# Workshop: Mutating a Nanobody Against Ketohydroxyglutarate Aldolase

The target is ketohydroxyglutarate aldolase from Actinomycetes; the sequence may be one domain of it.

Target sequence: MNNPSPGAEPVGVILSVDPDRFSDVVEALRRTGLTVTGEQPVLGTLAGTIAEDRIPELSRVDGVESVDRERTYRLPPPDSPVE

Starting nanobody, numbered straight along the chain: QVQLQESGGGLVQAGGSLRLSCAASGSINSNNPVGWYRQAPGKEREFVAGITRYGILRYADSVKGRFTISRDNAKNTVYLQMNSLKPEDTAVYYCAVVSVVPVEDDYNNLKLIIYWGQGTQVTVSS

Structure prediction before any mutation:
């Protein structure tokens, strides 16, 4: 048993990072608490999950150009899974 | 699901210009990161220019000021305008697109898939 995170459910995020520094930036993001689920170094794109309340910390990592959530703004069928 | 077709390559003298086009078919939208890479014989593929998910333009240092990337979403096409070409720009140029896909419709479990074109040859004579 380790760091329980009762405060927030992990959420999916997409990041744009400097492709020339991709490996270093990804490792810094992991140390910030990102669980990486996909990498496309060619275009500086990274997908992962993190506790929702820690998303702002990802934006402060040097080499990160943007952080956003990959979700459709409330357009799914009647049984939308999450907000 | 996404197929990419590059065109516009060819032979040009140093100092000349070429415009590359990359026509995409299939499901692609303005949020997909897009870009160009190139590969000279015996060398690794290197980044040239890209448009990030949110429209930020990126260029390799070796092409800044000479190359311009753009996209026309109505035509589903990405362009690379190459000016002031040099012999070291000689390479096969590849268009690339990154697609973001939720696994089993779970938007908290995303996968990234990259699609490549077949490439177009650019040869710059000295």
């Amino acid at each position: 048993m380790n760091n329980p995170s009762p405060g927030a459910e992990p959420v999916g995020v997409i990041l744009s990072v400097d492709p020339d520094r991709f490996s270093d930036v990804v490792e810094a993001l992991r140390r910030t608490g990102l669980t990486v689920t996909g990498e496309q170094p060619v275009l500086g794109t990274l997908a992962g999950t993190i506790a929702e309340d820690r998303i702002p910390e990802l934006s402060r990592v040097d080499g990160v150009e943007s952080v956003d959530r990959e979700r459709t703004y409330r357009l799914p069928p009647p049984d939308s899974p999450v907000e | 699901q996404v197929q990419l077709q590059e065109s516009g390559g060819g032979l040009v003298q140093a100092g000349g210009s070429l415009r590359l086009s990359c026509a995409a078919s299939g499901s692609i939208n303005s949020n997909n990161p897009v870009g160009w890479y190139r590969q000279a014989p015996g060398k690794e593929r290197e980044f040239v220019a890209g448009i990030t998910r949110y429209g930020i333009l990126r260029y390799a240092d070796s092409v800044k000021g000479r190359f311009t990337i753009s996209r026309d979403n109505a035509k589903n096409t990405v362009y690379l305008q190459m000016n002031s070409l040099k012999p070291e720009d000689t390479a096969v140029y590849y268009c690339a697109v990154v697609s973001v896909v939720p696994v089993e419709d779970d938007y908290n479990n995303l996968k990234l898939i990259i699609y490549w074109g077949q490439g177009t040859q650019v040869t710059v004579s000295s």

All structures and binding effects described here come from a structure prediction model; none was measured in a laboratory.

## Trial 1: Y54H and Y107S

Q: Do Y54H and Y107S together make this binder a better binder?

A: No, it's predicted to be no different, so the starting design stays the best design so far. Tyr54, in the binder's CDR2, sits against the target's Ser66 and hydrogen-bonds to Asp68. His54 keeps that bond and also rests against Asp68. In CDR3, Tyr107 only grazes the target around Glu70, and Ser107 loses even that. The hydrogen bond from Asn108's side chain to the backbone of Gly12 goes, while Arg58 gains a salt bridge with Asp18. These gains and losses may roughly cancel.

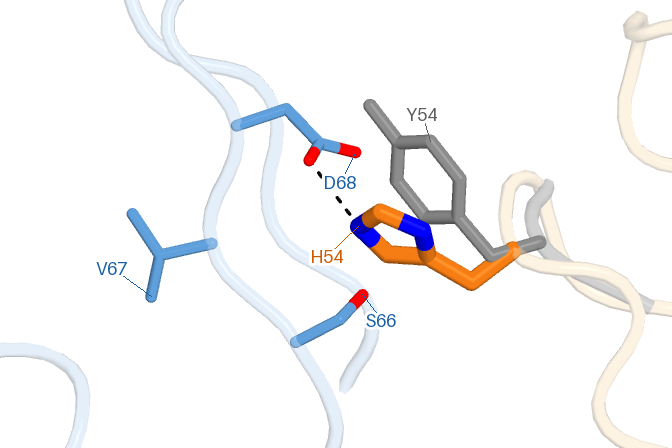
Y54H in close-up, old side chain gray and new one orange, with the target's Ser66, Val67 and Asp68 in blue. Dashes in these pictures mark polar contacts in a single prediction; a bond that most other predictions lack is treated as absent in the text.

## Trial 2: G35R and V98Q

Q: Evaluate the effect of G35R with V98Q on the affinity of the binder for the target.

A: Predicted affinity decreases, and by a large margin; the best design so far is unchanged. Gly35, in CDR1, lies close to the target's Leu43 with no side chain of its own. Val98, in CDR3, sits against Gln40 and Leu43. The model gives the variant no dependable placement, so its new contacts can't be read. A likely reason is that a long, charged arginine has no room where glycine was, though polar Gln98 may share the blame.

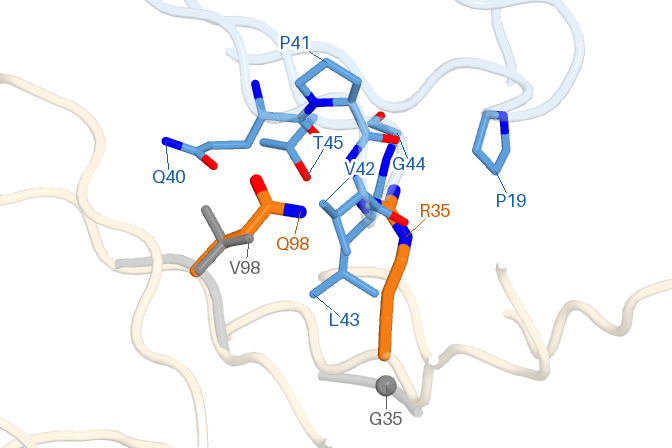
G35R and V98Q, laid onto the earlier design's pose, near the target's Gln40, Val42 and Leu43.

## Trial 3: R53Q and L112I

Q: Weaker or stronger: the binder with R53Q and L112I?

A: Weaker, by prediction, and the best design so far stays as it was. Arg53, in CDR2, lies along the target's Ile14. Leu112, in CDR3, is a hub, touching Gly38, Glu39, Gln40, Thr45, Leu46 and Ala47. Neither replacement is placed with confidence. Isoleucine is as greasy as leucine but differently branched, so it may fill the same space less well. Gln53 also gives up a positive charge, and the pair can't be separated.

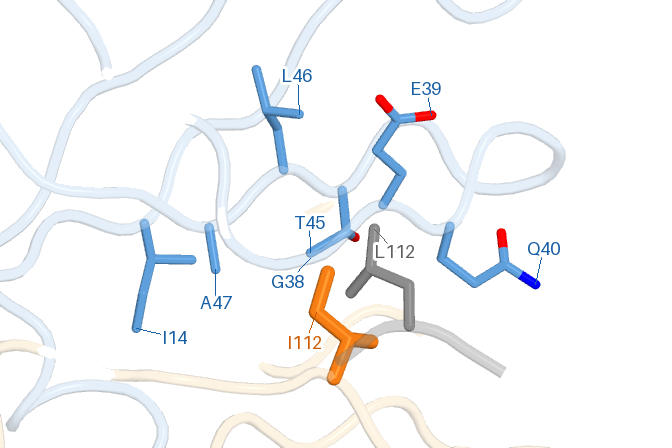
L112I in close-up, with target residues including Gly38, Gln40, Leu46 and Ala47.

## Trial 4: D105Y

Q: Please excuse the basic question, but what does D105Y do to affinity for the target?

A: It leaves predicted affinity alone, and the best design so far stands. Asp105, in CDR3, has no lasting contact with the target, and neither does Tyr105. Elsewhere, Tyr37's side chain gains a hydrogen bond to the backbone of Leu43 and Thr52 settles against Ser16, while Leu110's backbone loses its hydrogen bond to Thr37. A side chain that doesn't reach the target probably has little direct say in binding.

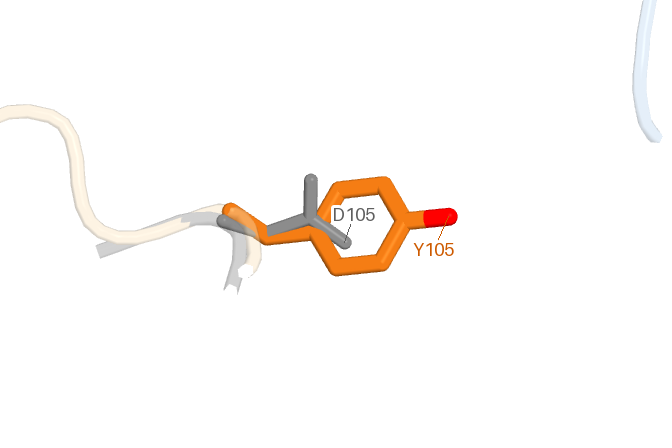
D105Y in close-up; no target residue is close enough to be drawn.

## Trial 5: V34I and R53D

Q: Does the pairing of V34I and R53D make this binder a better binder?

A: No, a worse one, according to the model, and the best design so far is kept. Val34, in CDR1, comes just within reach of the target's Leu43, while Arg53 lies along Ile14. The variant has no reliable pose to compare. Aspartate is short and negative where arginine is long and positive, which may cost the contact with Ile14. As in trial 3, though, the change at 53 has a partner, so the fault can't be assigned.

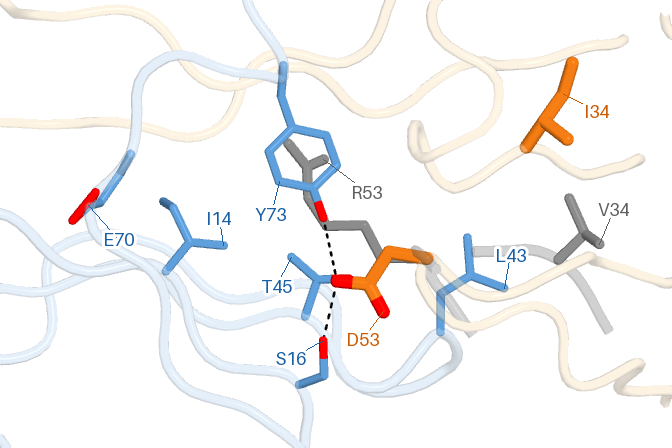
R53D and V34I in close-up, with target residues including Ile14, Leu43 and Glu70.

## Trial 6: P33L

Q: Evaluate the effect of P33L on the affinity of the binder for the target.

A: Predicted affinity decreases, and the best design so far remains in place. Pro33, in CDR1, rests against the target's Leu43. Leucine is also greasy, yet the model can't place it with confidence. This mutation is alone, so the loss is its own. Proline's ring stiffens the chain and leucine's side chain doesn't, so a looser CDR1 may be the reason.

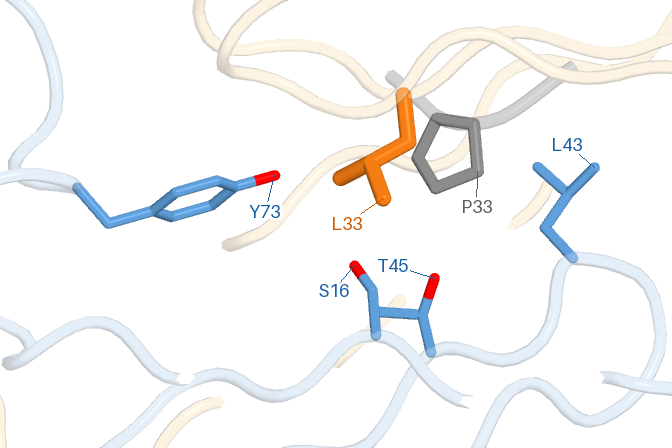
P33L in close-up, with the target's Ser16, Leu43, Thr45 and Tyr73.

## Trial 7: V34A and Y107E

Q: Weaker or stronger: the binder with V34A and Y107E?

A: Neither, by prediction; the best design so far doesn't change. Ala34 keeps the light touch on the target's Leu43 that Val34 had. Glu107 trades one set of glancing contacts, around Glu70 and Arg71, for another at Tyr73 and Arg74. As in trial 1, Asn108 loses its hydrogen bond to Gly12 and Arg58 gains a salt bridge with Asp18. Since both mutated positions touch the target only lightly, a small effect is plausible.

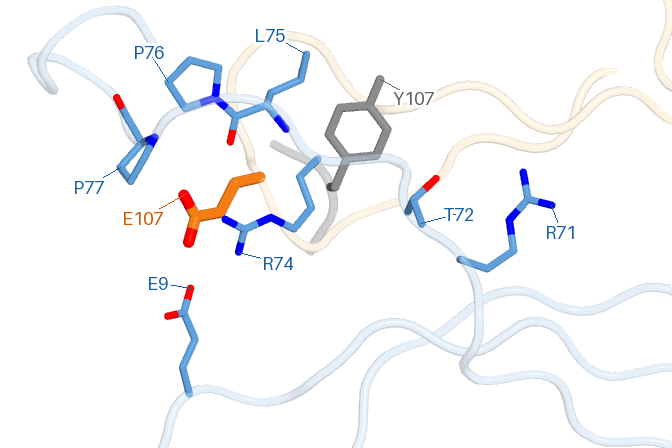
Y107E in close-up, with target residues including Arg71, Thr72 and Arg74.

## Trial 8: P33V and I113P

Q: Please excuse the basic question, but what do P33V and I113P do to affinity for the target?

A: They reduce it in the prediction, so the best design so far is untouched. Pro33 again starts against the target's Leu43, whereas Ile113, in CDR3, has no lasting contact. The variant has no trustworthy pose. Valine, like the leucine of trial 6, lacks proline's stiffening ring, which fits both results. But I113P puts a new proline into CDR3, and that could do harm too.

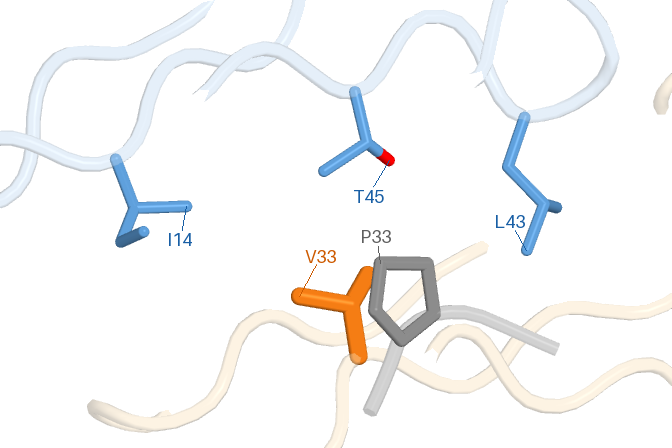
P33V in close-up, with the target's Ile14, Leu43 and Thr45.

## Trial 9: R58K and K111Q

Q: Do R58K and K111Q make this binder a better binder?

A: No, it's no different in the prediction, and the best design so far holds. Arg58, in CDR2, rests on the target's Pro19 and forms a salt bridge with Glu65. Lys58 does both as well, probably because it carries the same positive charge on a long side chain. In CDR3, Lys111 merely brushes Thr37, and Gln111 lets go of it.

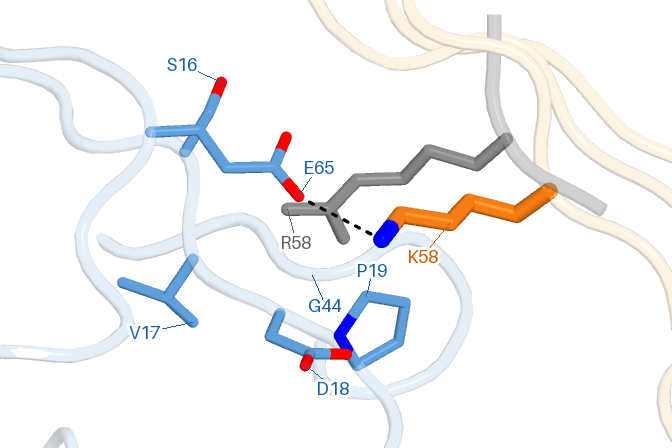
R58K in close-up, with target residues including Asp18, Pro19 and Glu65.

## Trial 10: N29Y and Y54H

Q: Evaluate the effect of N29Y with Y54H on the affinity of the binder for the target.

A: Predicted affinity increases, and this variant becomes the best design so far. His54 keeps the hydrogen bond to the target's Asp68 and sits against both Ser66 and Asp68. Residue 29, in CDR1, has no lasting contact before or after. Tyr37 now rests on Leu43 and hydrogen-bonds to its backbone. Y54H made no difference beside Y107S in trial 1, so N29Y may matter indirectly, but the contacts don't settle it.

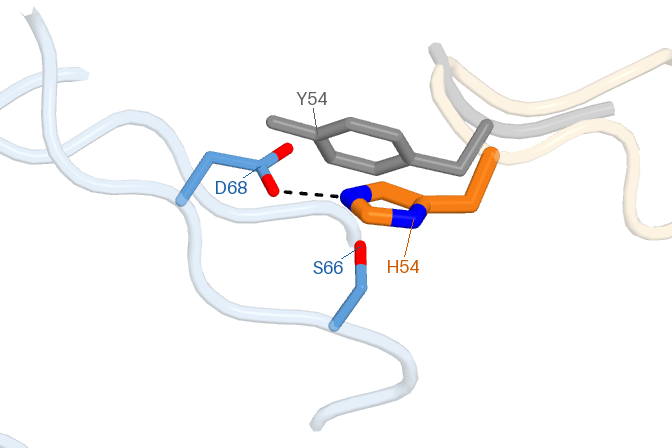
Y54H in close-up, with the target's Ser66 and Asp68.

## Trial 11: V100I

Q: Weaker or stronger: the binder with V100I?

A: Weaker, the model predicts, so the trial 10 variant remains the best design so far. Val100, in CDR3, sits against the target's Ile14, and Ile100 does the same. What disappears is Tyr37's contact with Leu43, along with its hydrogen bond there. Isoleucine is slightly larger than valine, and the extra bulk may disturb the fit nearby.

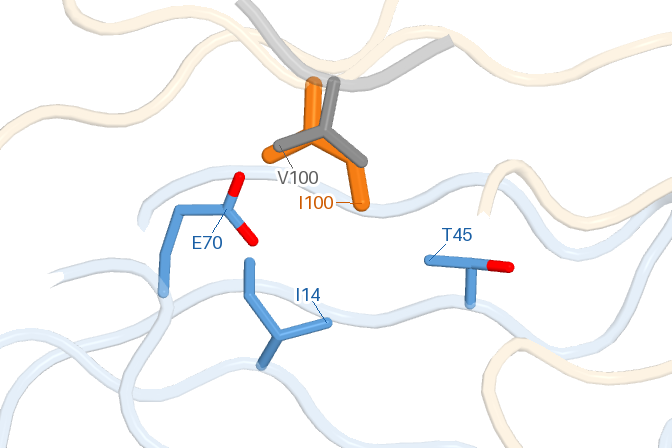
V100I in close-up, with the target's Ile14, Thr45 and Glu70.

## Trial 12: V34A and Y107F

Q: Please excuse the basic question, but what do V34A and Y107F do to affinity for the target?

A: They reduce it, by prediction, and the best design so far is retained. The whole binder moves in the model. Residue 107 leaves the target's Pro77 for Glu70, Tyr37 loses both its links to Leu43, and Arg53 comes off Ile14. New contacts, such as Phe47 on Val42 and Ile56 on Glu65, don't make up for this. Phenylalanine lacks tyrosine's polar hydroxyl, which may matter at 107, but V34A is not cleared.

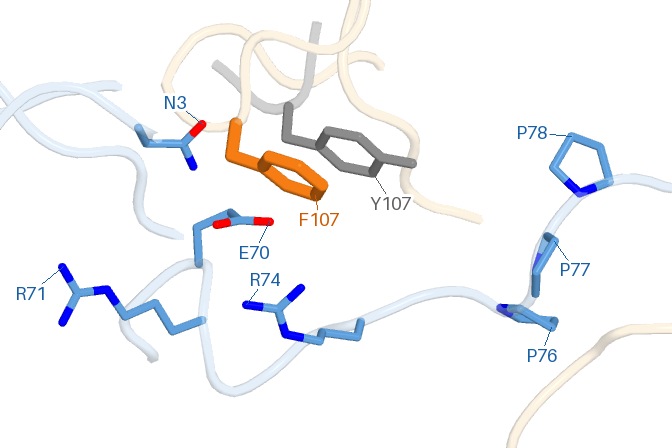
Y107F in close-up, with target residues including Glu70, Arg74 and Pro77.

## Trial 13: S30N and G35E

Q: Does combining S30N and G35E make this binder a better binder?

A: No, a far worse one in the prediction, and the best design so far survives. Ser30, in CDR1, has no lasting contact, while Gly35 lies close to the target's Leu43. The variant isn't placed reliably. Arginine at 35 came with a similarly large loss in trial 2. Opposite charges, same result: the likelier problem is having a sizeable side chain there at all.

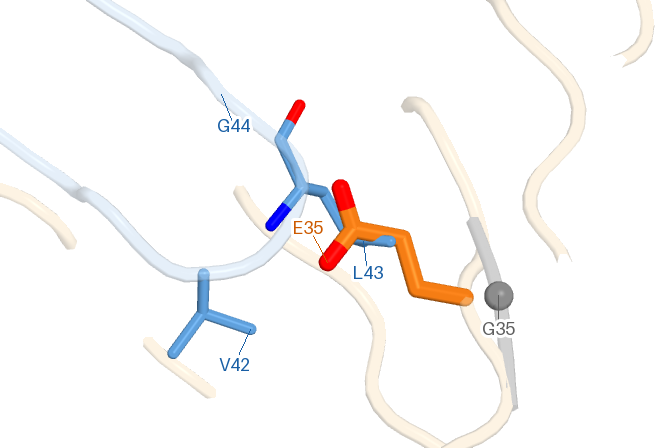
G35E, laid onto the earlier design's pose, near the target's Val42, Leu43 and Gly44.

## Trial 14: Y29G and N108L

Q: Evaluate the effect of Y29G with N108L on the affinity of the binder for the target.

A: There is no discernible effect on predicted affinity, and the best design so far keeps Tyr29 and Asn108. Asn108, in CDR3, touches the target's Val11 and Thr49, and its side chain hydrogen-bonds to the backbone of Gly12. Leu108 keeps the two contacts but can't make the bond. Position 29 stays clear of the target either way. Greasy contact may offset the lost bond.

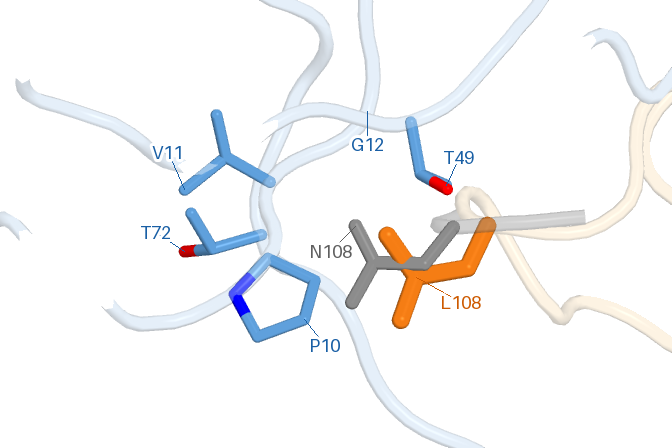
N108L in close-up, with target residues including Val11, Gly12 and Thr49.

## Trial 15: N31I and A96R

Q: Weaker or stronger: the binder with N31I and A96R?

A: Weaker, and by a large margin in the prediction; the best design so far stays put. Asn31, in CDR1, has no lasting contact. Ala96, in CDR3, is small and just reaches the target's Leu43. No dependable pose emerges for the variant. Arginine is much bigger than alanine and charged, so it probably crowds this spot, though N31I can't be excluded.

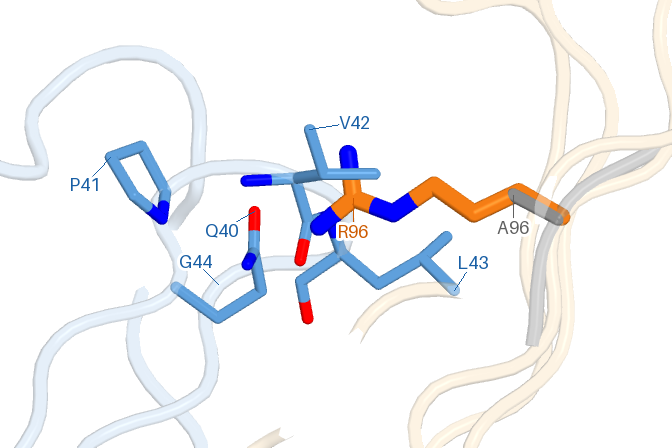
A96R, laid onto the earlier design's pose, near the target's Gln40, Val42 and Leu43.

## Trial 16: T52L

Q: Please excuse the basic question, but what does T52L do to affinity for the target?

A: It raises predicted affinity, and the variant becomes the best design so far. Thr52, in CDR2, touches only the target's Ser16. Leu52 touches Ser16, Leu43 and Glu65, and Ile56 also gains contact with Glu65. His54 comes away from Ser66, a small price. The mutation is alone, so the gain is its own, probably because a larger, greasier side chain suits Leu43.

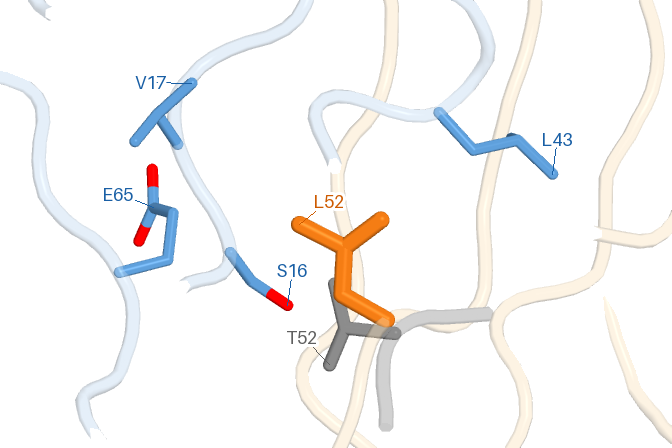
T52L in close-up, with the target's Ser16, Val17, Leu43 and Glu65.

## Trial 17: P102V and Y107R

Q: Do P102V and Y107R make this binder a better binder?

A: Yes, the model predicts they do, and the pair joins the best design so far. Residue 102, in CDR3, has no lasting contact before or after. Residue 107 moves from the target's Glu70 to Leu75, where arginine's long side chain may help it reach. One contact swapped for another doesn't fully explain the gain, and P102V may contribute.

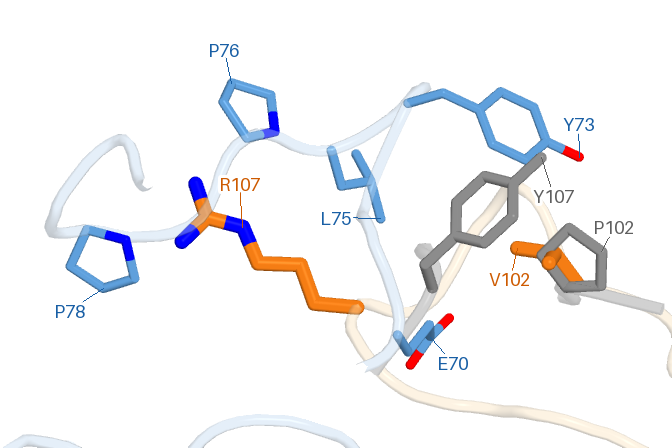
Y107R and P102V, the old binder laid onto the new pose, with target residues including Glu70 and Leu75.

## Trial 18: D105Y and R107E

Q: Evaluate the effect of D105Y with R107E on the affinity of the binder for the target.

A: There is no discernible effect on predicted affinity, and the best design so far stays as it was. Tyr105 now reaches the target's Pro77, which Asp105 didn't. Glu107 gives up Leu75 and only skims Arg74. The new aromatic contact may compensate for the one lost.

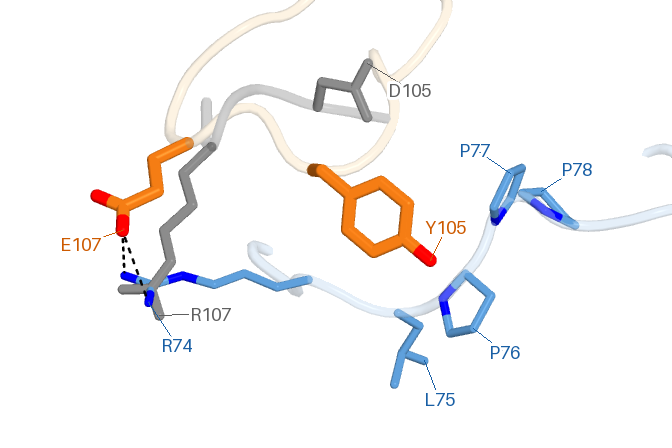
R107E and D105Y in close-up, with target residues including Arg74, Leu75 and Pro77.

## The final design

The best design overall is the one from trial 17. It carries N29Y, T52L, Y54H, P102V and Y107R, and is predicted to bind far better than the start.

Final nanobody: QVQLQESGGGLVQAGGSLRLSCAASGSIYSNNPVGWYRQAPGKEREFVAGILRHGILRYADSVKGRFTISRDNAKNTVYLQMNSLKPEDTAVYYCAVVSVVVVEDDRNNLKLIIYWGQGTQVTVSS

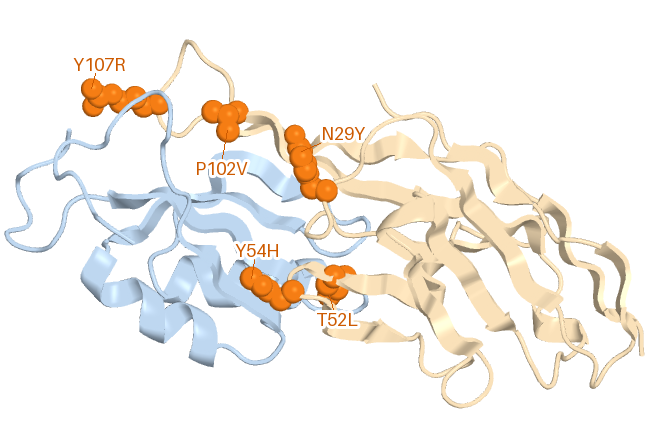
The whole final complex, target pale blue and binder pale orange, with the side chains that differ from the start as orange spheres.

## What this target wants from a binder

The predictions favor a greasy cluster around the target's Leu43. Keep proline at 33: leucine alone lowers predicted affinity, and valine did no better in company. Put leucine at 52, the clearest single gain. Keep valine at 100, since even isoleucine costs something. Leucine at 112 has the broadest contacts and is best left alone, though isoleucine was tried only alongside R53Q.

Around that cluster, the predictions favor charge and polarity matched to the target's acids. Position 58 needs a long, positive side chain for Glu65; arginine and lysine both serve. Arginine at 53 looks worth keeping, as both replacements came with losses, and in the final model it bridges to Asp68. Histidine at 54 holds Asp68 as tyrosine did, but its own benefit is unproven.

Keep 35 and 96 small. Large, charged side chains there came with the heaviest predicted losses, always in pairs. Position 107 tolerates serine or glutamate, and arginine came with a gain; phenylalanine came with a loss. Positions 29, 105 and 108 look forgiving, so they are reasonable places to explore.